# Fitting an antibody to a Nocardia cold-shock domain

How can an antibody cover exposed aromatic and aliphatic side chains while accommodating the charged groups around them? That is the problem posed by this cold-shock domain (CSD) protein from Nocardia, whose strands and loops mix greasy patches with acids and bases.

Target sequence, possibly one domain of the protein: MAKTTTAQQTESYGTVVWFDAAKGFGFIAPVDRRSIPVFVEFSNIELPGYRTLVAGQAVTFVRSFGRNGVEATRVRPITPG

Starting antibody Fv: VH: EVKLVESGGGLVKPGGSLKLSCAASGFDLRHYVMSWVRQTADKRLEWVASIFGETYTLYSGSVKGRFTISRDIARNILYLQMSSLRSEDTAMYYCARNKEKTLALDYWGQGTLVTVSA VL: DVVVTQTPLSLPVSLGDQASISCRSSQSLLDSDDLISNEWYLQKPGQSPKLLIYKISTRFSGVPDRFSGSGSGTDFTLKISRVEAEDLGVYYCFQISRYSQTFGGGTKLEIK

Predicted complex (target, then binder):
């Protein structure tokens, strides 16, 4: 079965490498241990209230193609229970 | 002033090991991604390895399983432990800092030469 | 799996000429391998490489505006509008994608 999925969005899992809360950006390291860490801006964090991340935080995200390459979108902290 | 100084290069026989050091000053290694890049005699540049944090490291396929990138935050030193060296590993090894918001290599050291020869 | 081909290998110029250097990546066998960055570096004789352009078209601090980067997809270009003596050396493109970080083979800019 041939799949033409150039626009398909696939959720990825990762861990925040660091996030500068004052400037609202950082990087997420995907858990596959092969991918280059992905840039994230605060506007792409899906949280009610203040949108920030902390180093070591587990997240899901989607890679989206932008003008400057790939960035993380729909970033959601993985919340225990 | 950002400064990177590599050391630990030398002549080594195939199958041998060598540990390179990169002393960093003017910034804290903890807050940056750091990389090793090598240049062979034909002037080709090859990315070797990057360290993104406490446990996230990437290696080129040509060195994976033989080289280990690591760092000592307290001393602000980046390392490259090289094992099972081959003649193809002969190169000038550069330490480089990845720029904060991108993965561009904004500062490079002067390099340390590794020669692998029988 | 990603091959980066840089052309020309040697580019002789007269001072004041416009220069153009091309960087092309091979098509990935993995359709999801997206380009994250295309960058340009200059290595002058006896020196380490220095960053010129990152994020395809953004000049690094201190780089004159006669340097410009452009491109998309698999094809990227560095242009120098008026070559000066300080611009001579070897230019490298560097492409960062999801699974790879690859330098081009270099272009030597030299006086003819």
């Amino acid at each position: 079965m041939a799949k033409t999925t150039t626009a398909q969005q696939t959720e990825s899992y990762g861990t925040v490498v660091w996030f500068d809360a004052a400037k609202g950006f950082g990087f997420i390291a995907p858990v596959d241990r092969r991918s280059i860490p992905v840039f994230v801006e605060f506007s792409n964090i899906e949280l009610p209230g203040y949108r920030t991340l902390v180093a070591g935080q587990a997240v899901t995200f989607v890679r989206s193609f932008g003008r400057n390459g790939v960035e993380a979108t729909r970033v959601r902290p993985i919340t225990p229970g | 002033e950002v400064k990177l100084v590599e050391s630990g290069g030398g002549l080594v026989k195939p199958g041998g090991s060598l540990k390179l050091s990169c002393a960093a000053s003017g910034f804290d290694l903890r807050h940056y991604v750091m990389s090793w890049v090598r240049q062979t005699a034909d002037k080709r540049l090859e990315w070797v390895a990057s360290i993104f944090g406490e446990t996230y490291t990437l290696y080129s396929g040509s060195v994976k399983g033989r080289f280990t990138i690591s760092r000592d935050i307290a001393r602000n030193i980046l390392y490259l432990q090289m094992s099972s060296l081959r003649s193809e590993d002969t190169a000038m090894y550069y330490c480089a800092r990845n720029k904060e918001k991108t993965l561009a290599l904004d500062y490079w050291g002067q390099g340390t030469l590794v020669t692998v020869s029988a | 799996d990603v091959v980066v081909t840089q052309t020309p290998l040697s580019l002789p110029v007269s001072l004041g000429d416009q220069a153009s250097i091309s960087c092309r990546s091979s098509q990935s066998l993995l359709d999801s391998d997206d380009l994250i960055s295309n960058e340009w570096y200059l290595q002058k004789p006896g020196q380490s490489p220095k960053l010129l352009i990152y994020k395809i078209s953004t000049r690094f601090s201190g780089v004159p505006d006669r340097f410009s980067g452009s491109g998309s997809g698999t094809d990227f270009t560095l242009k120098i509008s008026r070559v000066e003596a300080e611009d001579l050396g070897v230019y490298y493109c560097f492409q960062i994608s999801r699974y790879s970080q690859t330098f081009g083979g270099g272009t030597k800019l030299e006086i003819k």

All structures and all gains, losses and ties here are computed, not measured. Numbering is sequential along each chain. Binder residues are marked VH or VL, and unmarked residues belong to the target. Each mutant is compared with the parent, the best design so far.

## Mutant 1

Problem: Is binding preserved, improved or reduced by VH Phe52Trp + VH Leu103Tyr + VL Arg98His?

Solution: Preserved, by prediction, so the parent stays. Both new VH aromatics reach Phe27, and VH Tyr103 hydrogen-bonds to the backbone of Pro37 and Phe39. VL His98 replaces a like-charge encounter with Arg63 by a hydrogen bond. These apparent gains bring no net benefit.

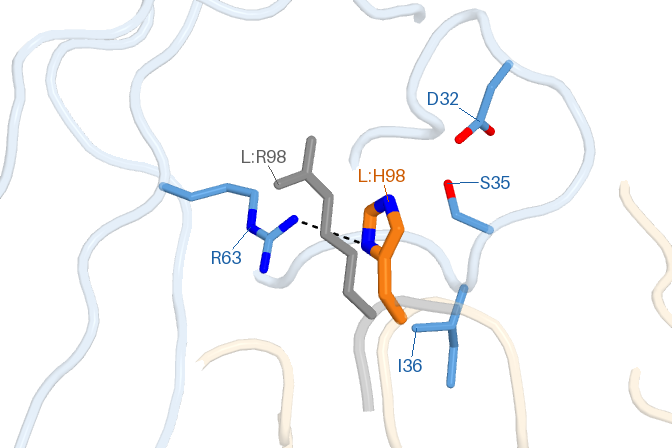
VL Arg98His with Ile36 and Arg63; close-ups show old side chains gray, new ones orange and target residues blue. In every panel, a dashed line is a polar contact in that particular model; the text goes by what most predictions agree on, which may be fewer bonds.

## Mutant 2

Problem: Would you expect VH Phe52Asp + VL Ser97Asp to destabilise the complex?

Solution: Yes, severely, and modelling finds no reliable binding arrangement. In the parent, VH Phe52 rests on Pro37 and VL Ser97 grazes Ile36. Carboxylates probably suit these nonpolar neighbours poorly, though either mutation could be responsible.

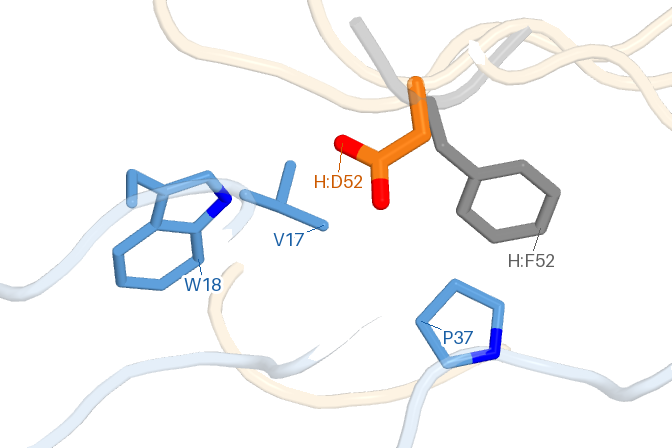
VH Phe52Asp, laid onto the parent's pose, with Val17, Trp18 and Pro37.

## Mutant 3

Problem: Would VH Tyr56Leu + VL Ile36Gln + VL Ile56Leu hurt the binder's grip?

Solution: Yes, predicted binding weakens. In CDR-H2, VH Leu56 keeps Ala29 and Pro37 and adds Val17, but loses Arg33 and tyrosine's hydrogen bond to the Ser35 backbone. VL Gln36 leaves target Ile36 for Val70, while VL 56 makes no lasting contact either way. Reduced coverage of the target loop may explain the decline.

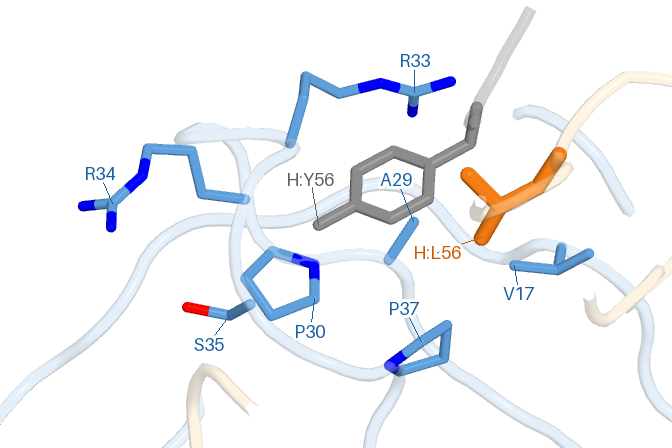
VH Tyr56Leu with Val17, Ala29, Ser35 and Pro37.

## Mutant 4

Problem: How do VH Thr57Leu + VL Arg98Thr affect recognition of the target?

Solution: Predicted recognition looks essentially the same, and the parent stays. VH 57 loses only a glancing touch on Arg33. VL Thr98 keeps the backbone-to-backbone hydrogen bond with Ile36 while shedding both packing and possible repulsion with Arg63, effects that may cancel.

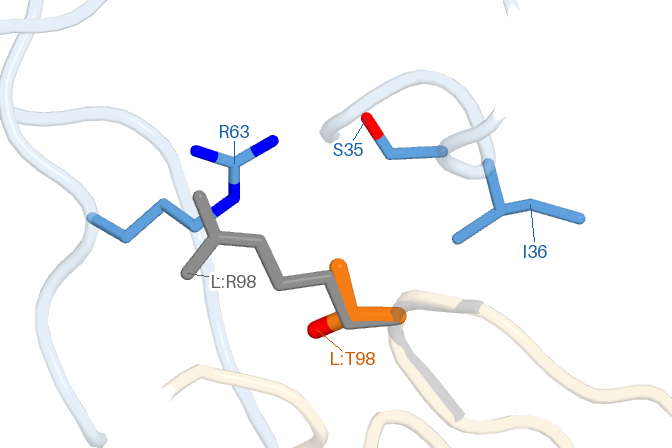
VL Arg98Thr with Ser35, Ile36 and Arg63.

## Mutant 5

Problem: Does VH Tyr56Leu + VL Leu35Phe bind less well than the parent?

Solution: Yes, less well in the model. VH Leu56 again lacks the Ser35 bond, and now touches only Val17 and Pro37. VL Phe35 trades faint contacts with Phe65, Gly69 and Val70 for Met1. The whole binder shifts, which makes the loss hard to assign.

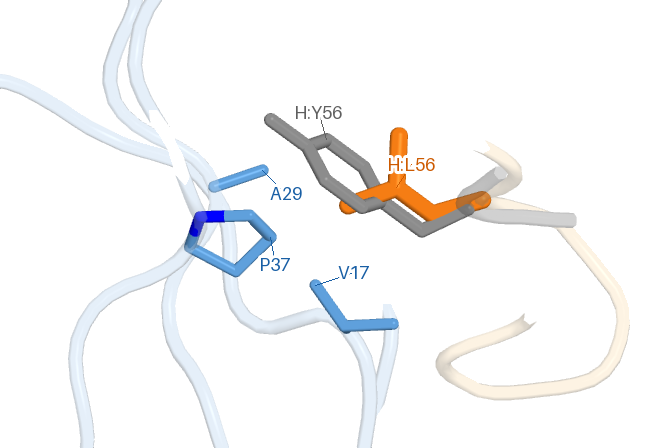
VH Tyr56Leu, the parent laid onto the new pose, with Val17, Ala29 and Pro37.

## Mutant 6

Problem: Does VH Leu103Ile + VL Tyr99Arg enhance binding?

Solution: No, predicted binding is about unchanged, so neither mutation is kept. VH 103 still contacts Ile36. VL Arg99 retains Arg34 and Ser35 and forms a salt bridge with Asp32, but the nearby positive charge of Arg34 may offset that attraction.

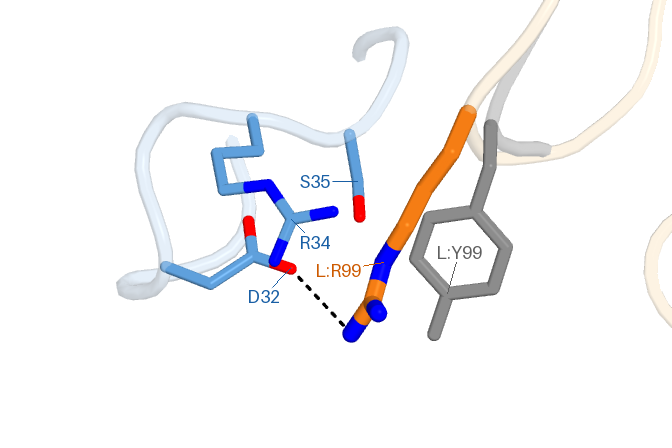
VL Tyr99Arg with Asp32, Arg34 and Ser35.

## Mutant 7

Problem: Is binding preserved, improved or reduced by VH Tyr56Phe + VL Arg98Phe?

Solution: Reduced, the model predicts. VH Phe56 keeps tyrosine's packing partners but has no hydroxyl for Ser35. VL Phe98 retains its backbone bond and Arg63 contact, while VL Ile36 slips off target Ile36. The hydroxyl may matter, but this pair does not isolate it.

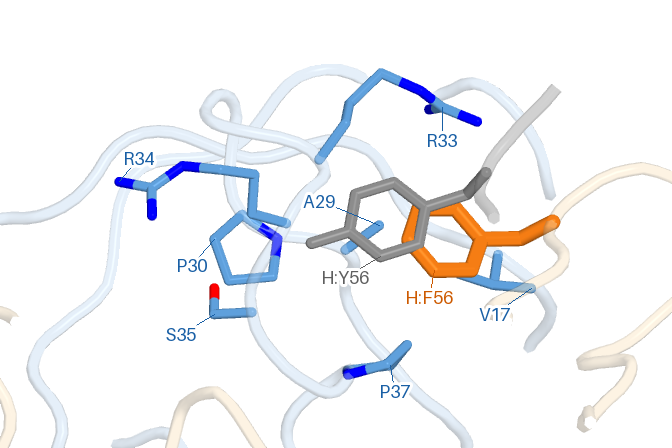
VH Tyr56Phe with Ala29, Arg33, Ser35 and Pro37.

## Mutant 8

Problem: Would you expect VH Leu58Phe + VL Arg98Trp to destabilise the complex?

Solution: Yes, greatly, with no trustworthy predicted pose. The parent's VH Leu58 lies against Arg34 and Ile36, and VL Arg98 bonds to the Ile36 backbone. Two bulky rings might crowd this loop.

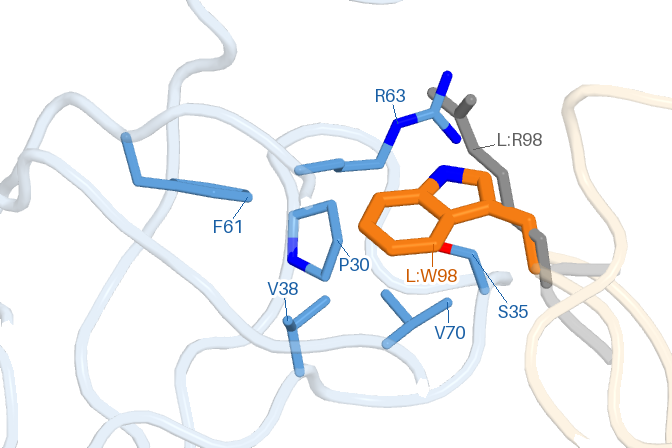
VL Arg98Trp with Ser35, Val38, Phe61 and Arg63.

## Mutant 9

Problem: Would VH Tyr56Ala + VH Lys101Leu + VL Asp34Ile hurt the grip?

Solution: Yes, the computed grip weakens. VH Ala56 loses all of tyrosine's contacts and reaches only Val17. VH Leu101 adds Phe39 and Asn68 to Phe25, but VL Ile34 lets go of Val70. The binder moves, and VL Ile36 and VL Gln101 both leave target Ile36, plausibly outweighing the new packing.

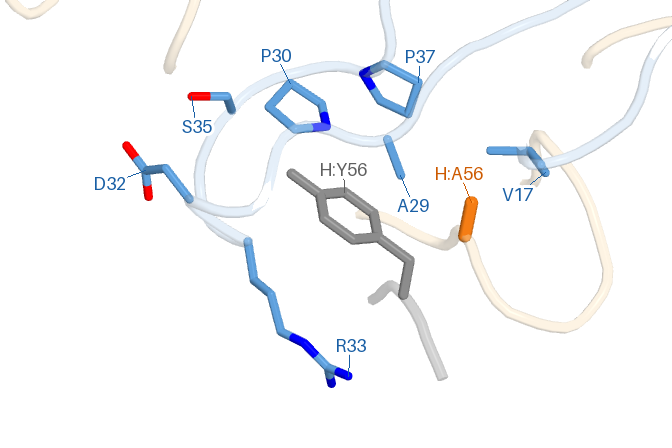
VH Tyr56Ala with Val17, Ala29, Ser35 and Pro37.

## Mutant 10

Problem: How do VH Thr55Ser + VL Leu30Val affect recognition?

Solution: Predicted recognition improves, and this mutant becomes the parent. Neither position holds a lasting target contact before or after, so direct contacts do not explain the gain. Elsewhere, VH Phe52 gains Phe27, VL Ile36 gains Val70 and VH Leu58 loses Arg34, perhaps because the loops settle differently.

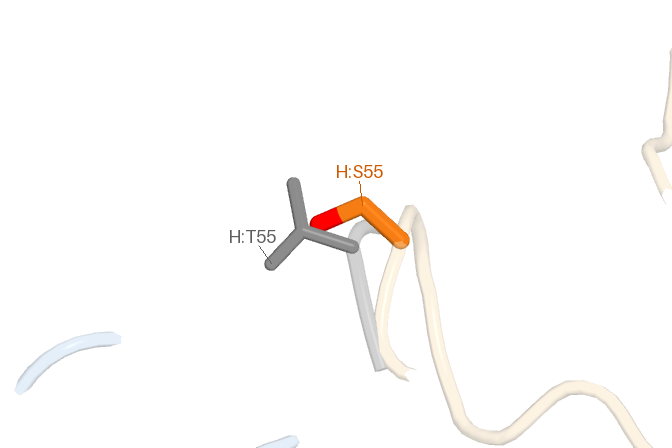
VH Thr55Ser, the old binder laid onto the new pose, with no target residue close enough to draw.

## Mutant 11

Problem: Does VH His31Ile + VH Phe52Met + VL Gln101Trp bind less well than the parent?

Solution: Yes, less well by prediction. VH 31 stays peripheral near Trp18, VH Met52 keeps Phe27 and Pro37 and adds Val17, and VL Trp101 still meets Ile36. The cost may be indirect, since VH Leu58 loses Ile36 and VH Tyr56 loses its Ser35 bond.

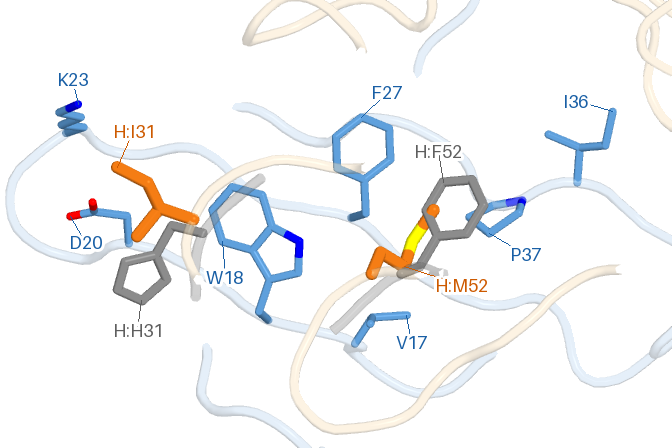
VH Phe52Met and VH His31Ile with Trp18, Phe27 and Pro37.

## Mutant 12

Problem: Does VH Leu58Ala + VH Thr102Ile enhance binding?

Solution: No, predicted binding drops sharply. VH Ala58 cannot reach Ile36 as leucine does, and VH Ile102 exchanges a light touch on Phe27 for Asn68. Together with mutant 8, this suggests VH 58 needs a medium-sized side chain, although neither mutant tests it alone.

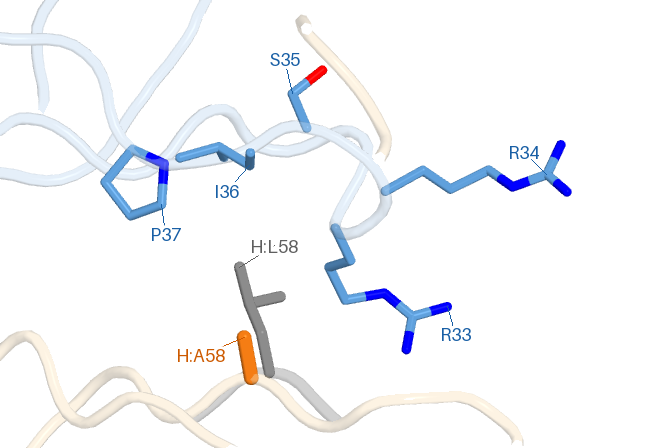
VH Leu58Ala with Arg34, Ile36 and Pro37.

## Mutant 13

Problem: Is binding preserved, improved or reduced by VL Ser37Thr + VL Gln101Leu?

Solution: Improved, in the model, and both mutations carry forward. VL Leu101 replaces a polar amide against Ile36, plausibly a better hydrophobic match. VL Thr37 newly brushes Val70, and VL Leu35 gains Ser64 and Phe65. The VH Tyr56 bond to Ser35 disappears, so that bond is apparently not essential.

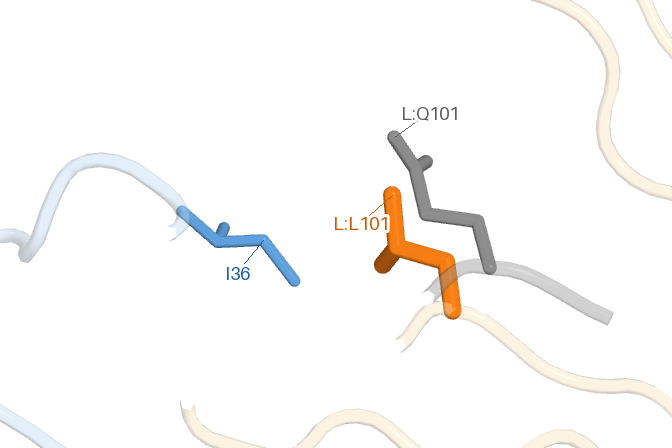
VL Gln101Leu with target Ile36.

## Mutant 14

Problem: Would you expect VH His31Asp + VH Lys101Arg + VL Asn38Val to destabilise the complex?

Solution: No, it is predicted to be stabilised, giving a new parent. In CDR-H3, VH Arg101 keeps lysine's Glu41 salt bridge and packing on Phe25 and Phe39, but drops Asn68. Its flat guanidinium may suit those rings. VH Asp31 brings a like charge near Asp20, and VL 38 stays out of contact. Meanwhile, VL Asp33 gains Thr10 and Arg63, including a backbone hydrogen bond to the latter. No single mutation can be credited.

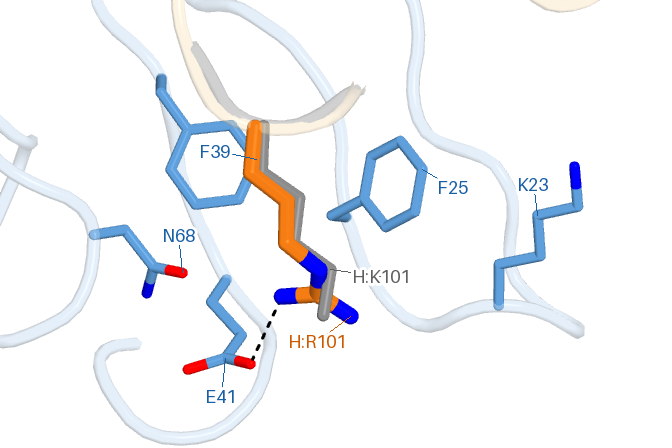
VH Lys101Arg with Phe25, Phe39 and Glu41.

## Mutant 15

Problem: Would VH Val33Ile + VL Ser97Leu + VL Arg98Ile hurt the grip?

Solution: Yes, the predicted loss is large. VH 33 keeps Phe27, VL 97 still skims Ile36, and VL Ile98 retains its backbone bond and Arg63 contact. However, VH Phe52 loses Phe27, and VL Asp33 loses Thr10 and its Arg63 bond, suggesting that the substitutions unsettle their neighbours.

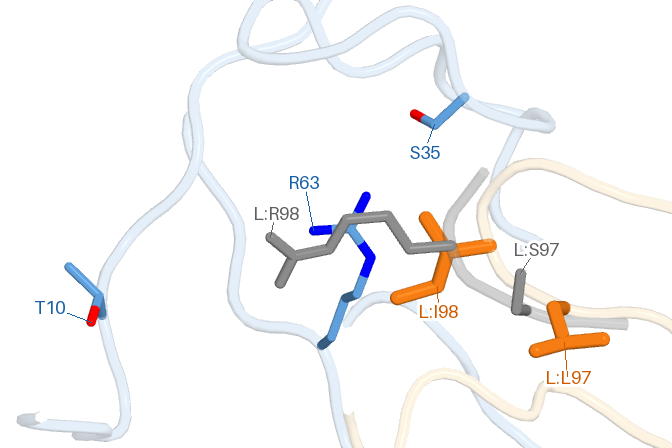
VL Arg98Ile and VL Ser97Leu with Thr10, Ser35 and Arg63.

## Mutant 16

Problem: How do VL Ser32Thr + VL Ile56Tyr + VL Tyr99Trp affect recognition?

Solution: Predicted recognition suffers badly. VL Thr32 loses a faint Thr10 contact, VL Tyr56 gives up Phe65 and merely grazes Gly69, and VL Trp99 swaps Arg34 for Arg33. VL Asp33 and VL Leu35 both lose their backbone hydrogen bonds to Arg63, which may loosen CDR-L1.

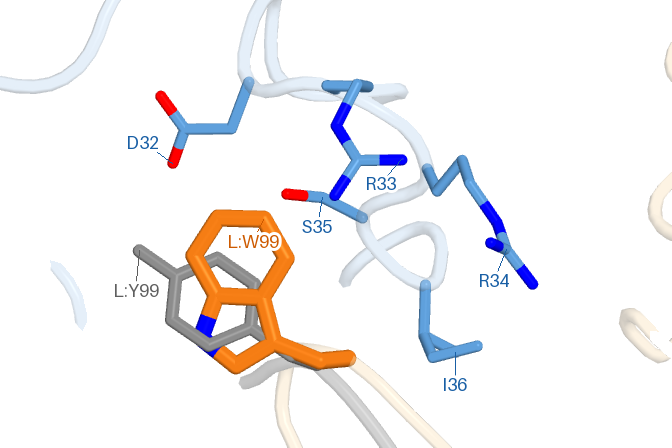
VL Tyr99Trp with Arg33, Arg34 and Ser35.

## Mutant 17

Problem: Does VL Ser32Thr + VL Leu101Phe bind less well than the parent?

Solution: Yes, far less well by prediction. VL Thr32 again leaves Thr10, while VL Phe101 stays on Ile36. VH Tyr56 regains its Ser35 bond but loses Val17, and VH Val33 and VH Phe52 both lose Phe27. The larger ring may displace VH, but VL Ser32Thr is also suspect.

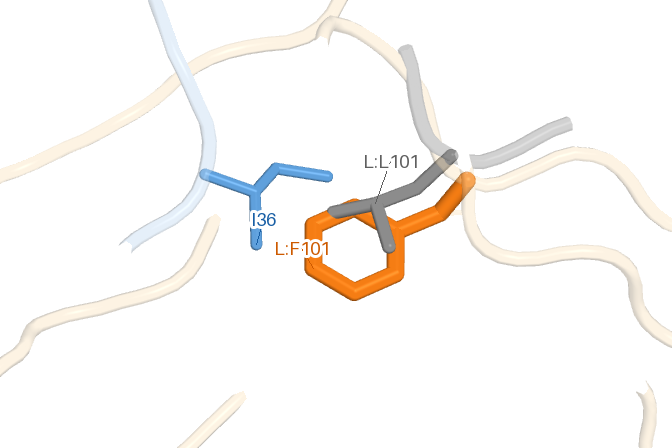
VL Leu101Phe with target Ile36.

## What this target wants

The best design is mutant 14, with a confidently modelled interface and predicted binding far better than at the start. It carries VH His31Asp + Thr55Ser + Lys101Arg and VL Leu30Val + Ser37Thr + Asn38Val + Gln101Leu.

Final sequence: VH: EVKLVESGGGLVKPGGSLKLSCAASGFDLRDYVMSWVRQTADKRLEWVASIFGESYTLYSGSVKGRFTISRDIARNILYLQMSSLRSEDTAMYYCARNKERTLALDYWGQGTLVTVSA VL: DVVVTQTPLSLPVSLGDQASISCRSSQSLVDSDDLITVEWYLQKPGQSPKLLIYKISTRFSGVPDRFSGSGSGTDFTLKISRVEAEDLGVYYCFQISRYSLTFGGGTKLEIK

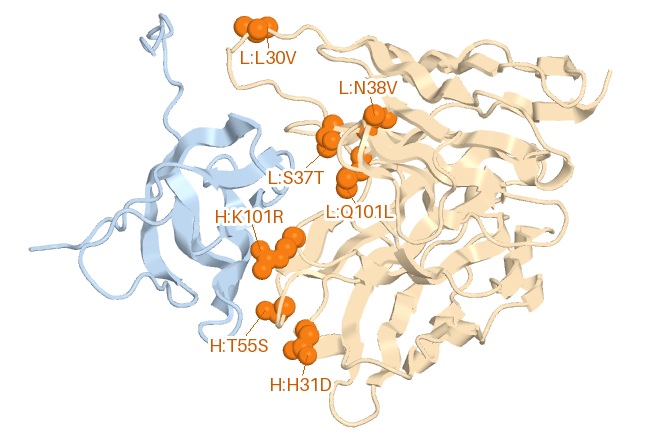
The final complex, with the target pale blue, the binder pale orange and mutated side chains as orange spheres.

The predictions favor medium-sized aliphatic side chains around target Ile36, namely leucine at VH 58 and VL 101. They favor VH Phe52 over Phe27 and Pro37, and VH Tyr56 over Val17, Ala29 and Pro37; every mutant replacing that tyrosine fares worse. A long cation at VH 101 suits Phe25, Phe39 and Glu41, alongside the VH Glu100 salt bridge to Lys23.

On VL, the favored design hydrogen-bonds to Arg63 through Asp33 and Leu35, covers Phe65 with Leu35 and Ile56, and bonds to the Ile36 backbone through position 98, where several side chains are tolerated.

Since mutations come in groups, the warnings are tentative: avoid acids at VH 52 and VL 97, alanine at VH 58, large rings at VH 58 or VL 101, and threonine at VL 32. An extra hydrogen bond or salt bridge does not guarantee better predicted binding, especially if the surrounding packing is lost.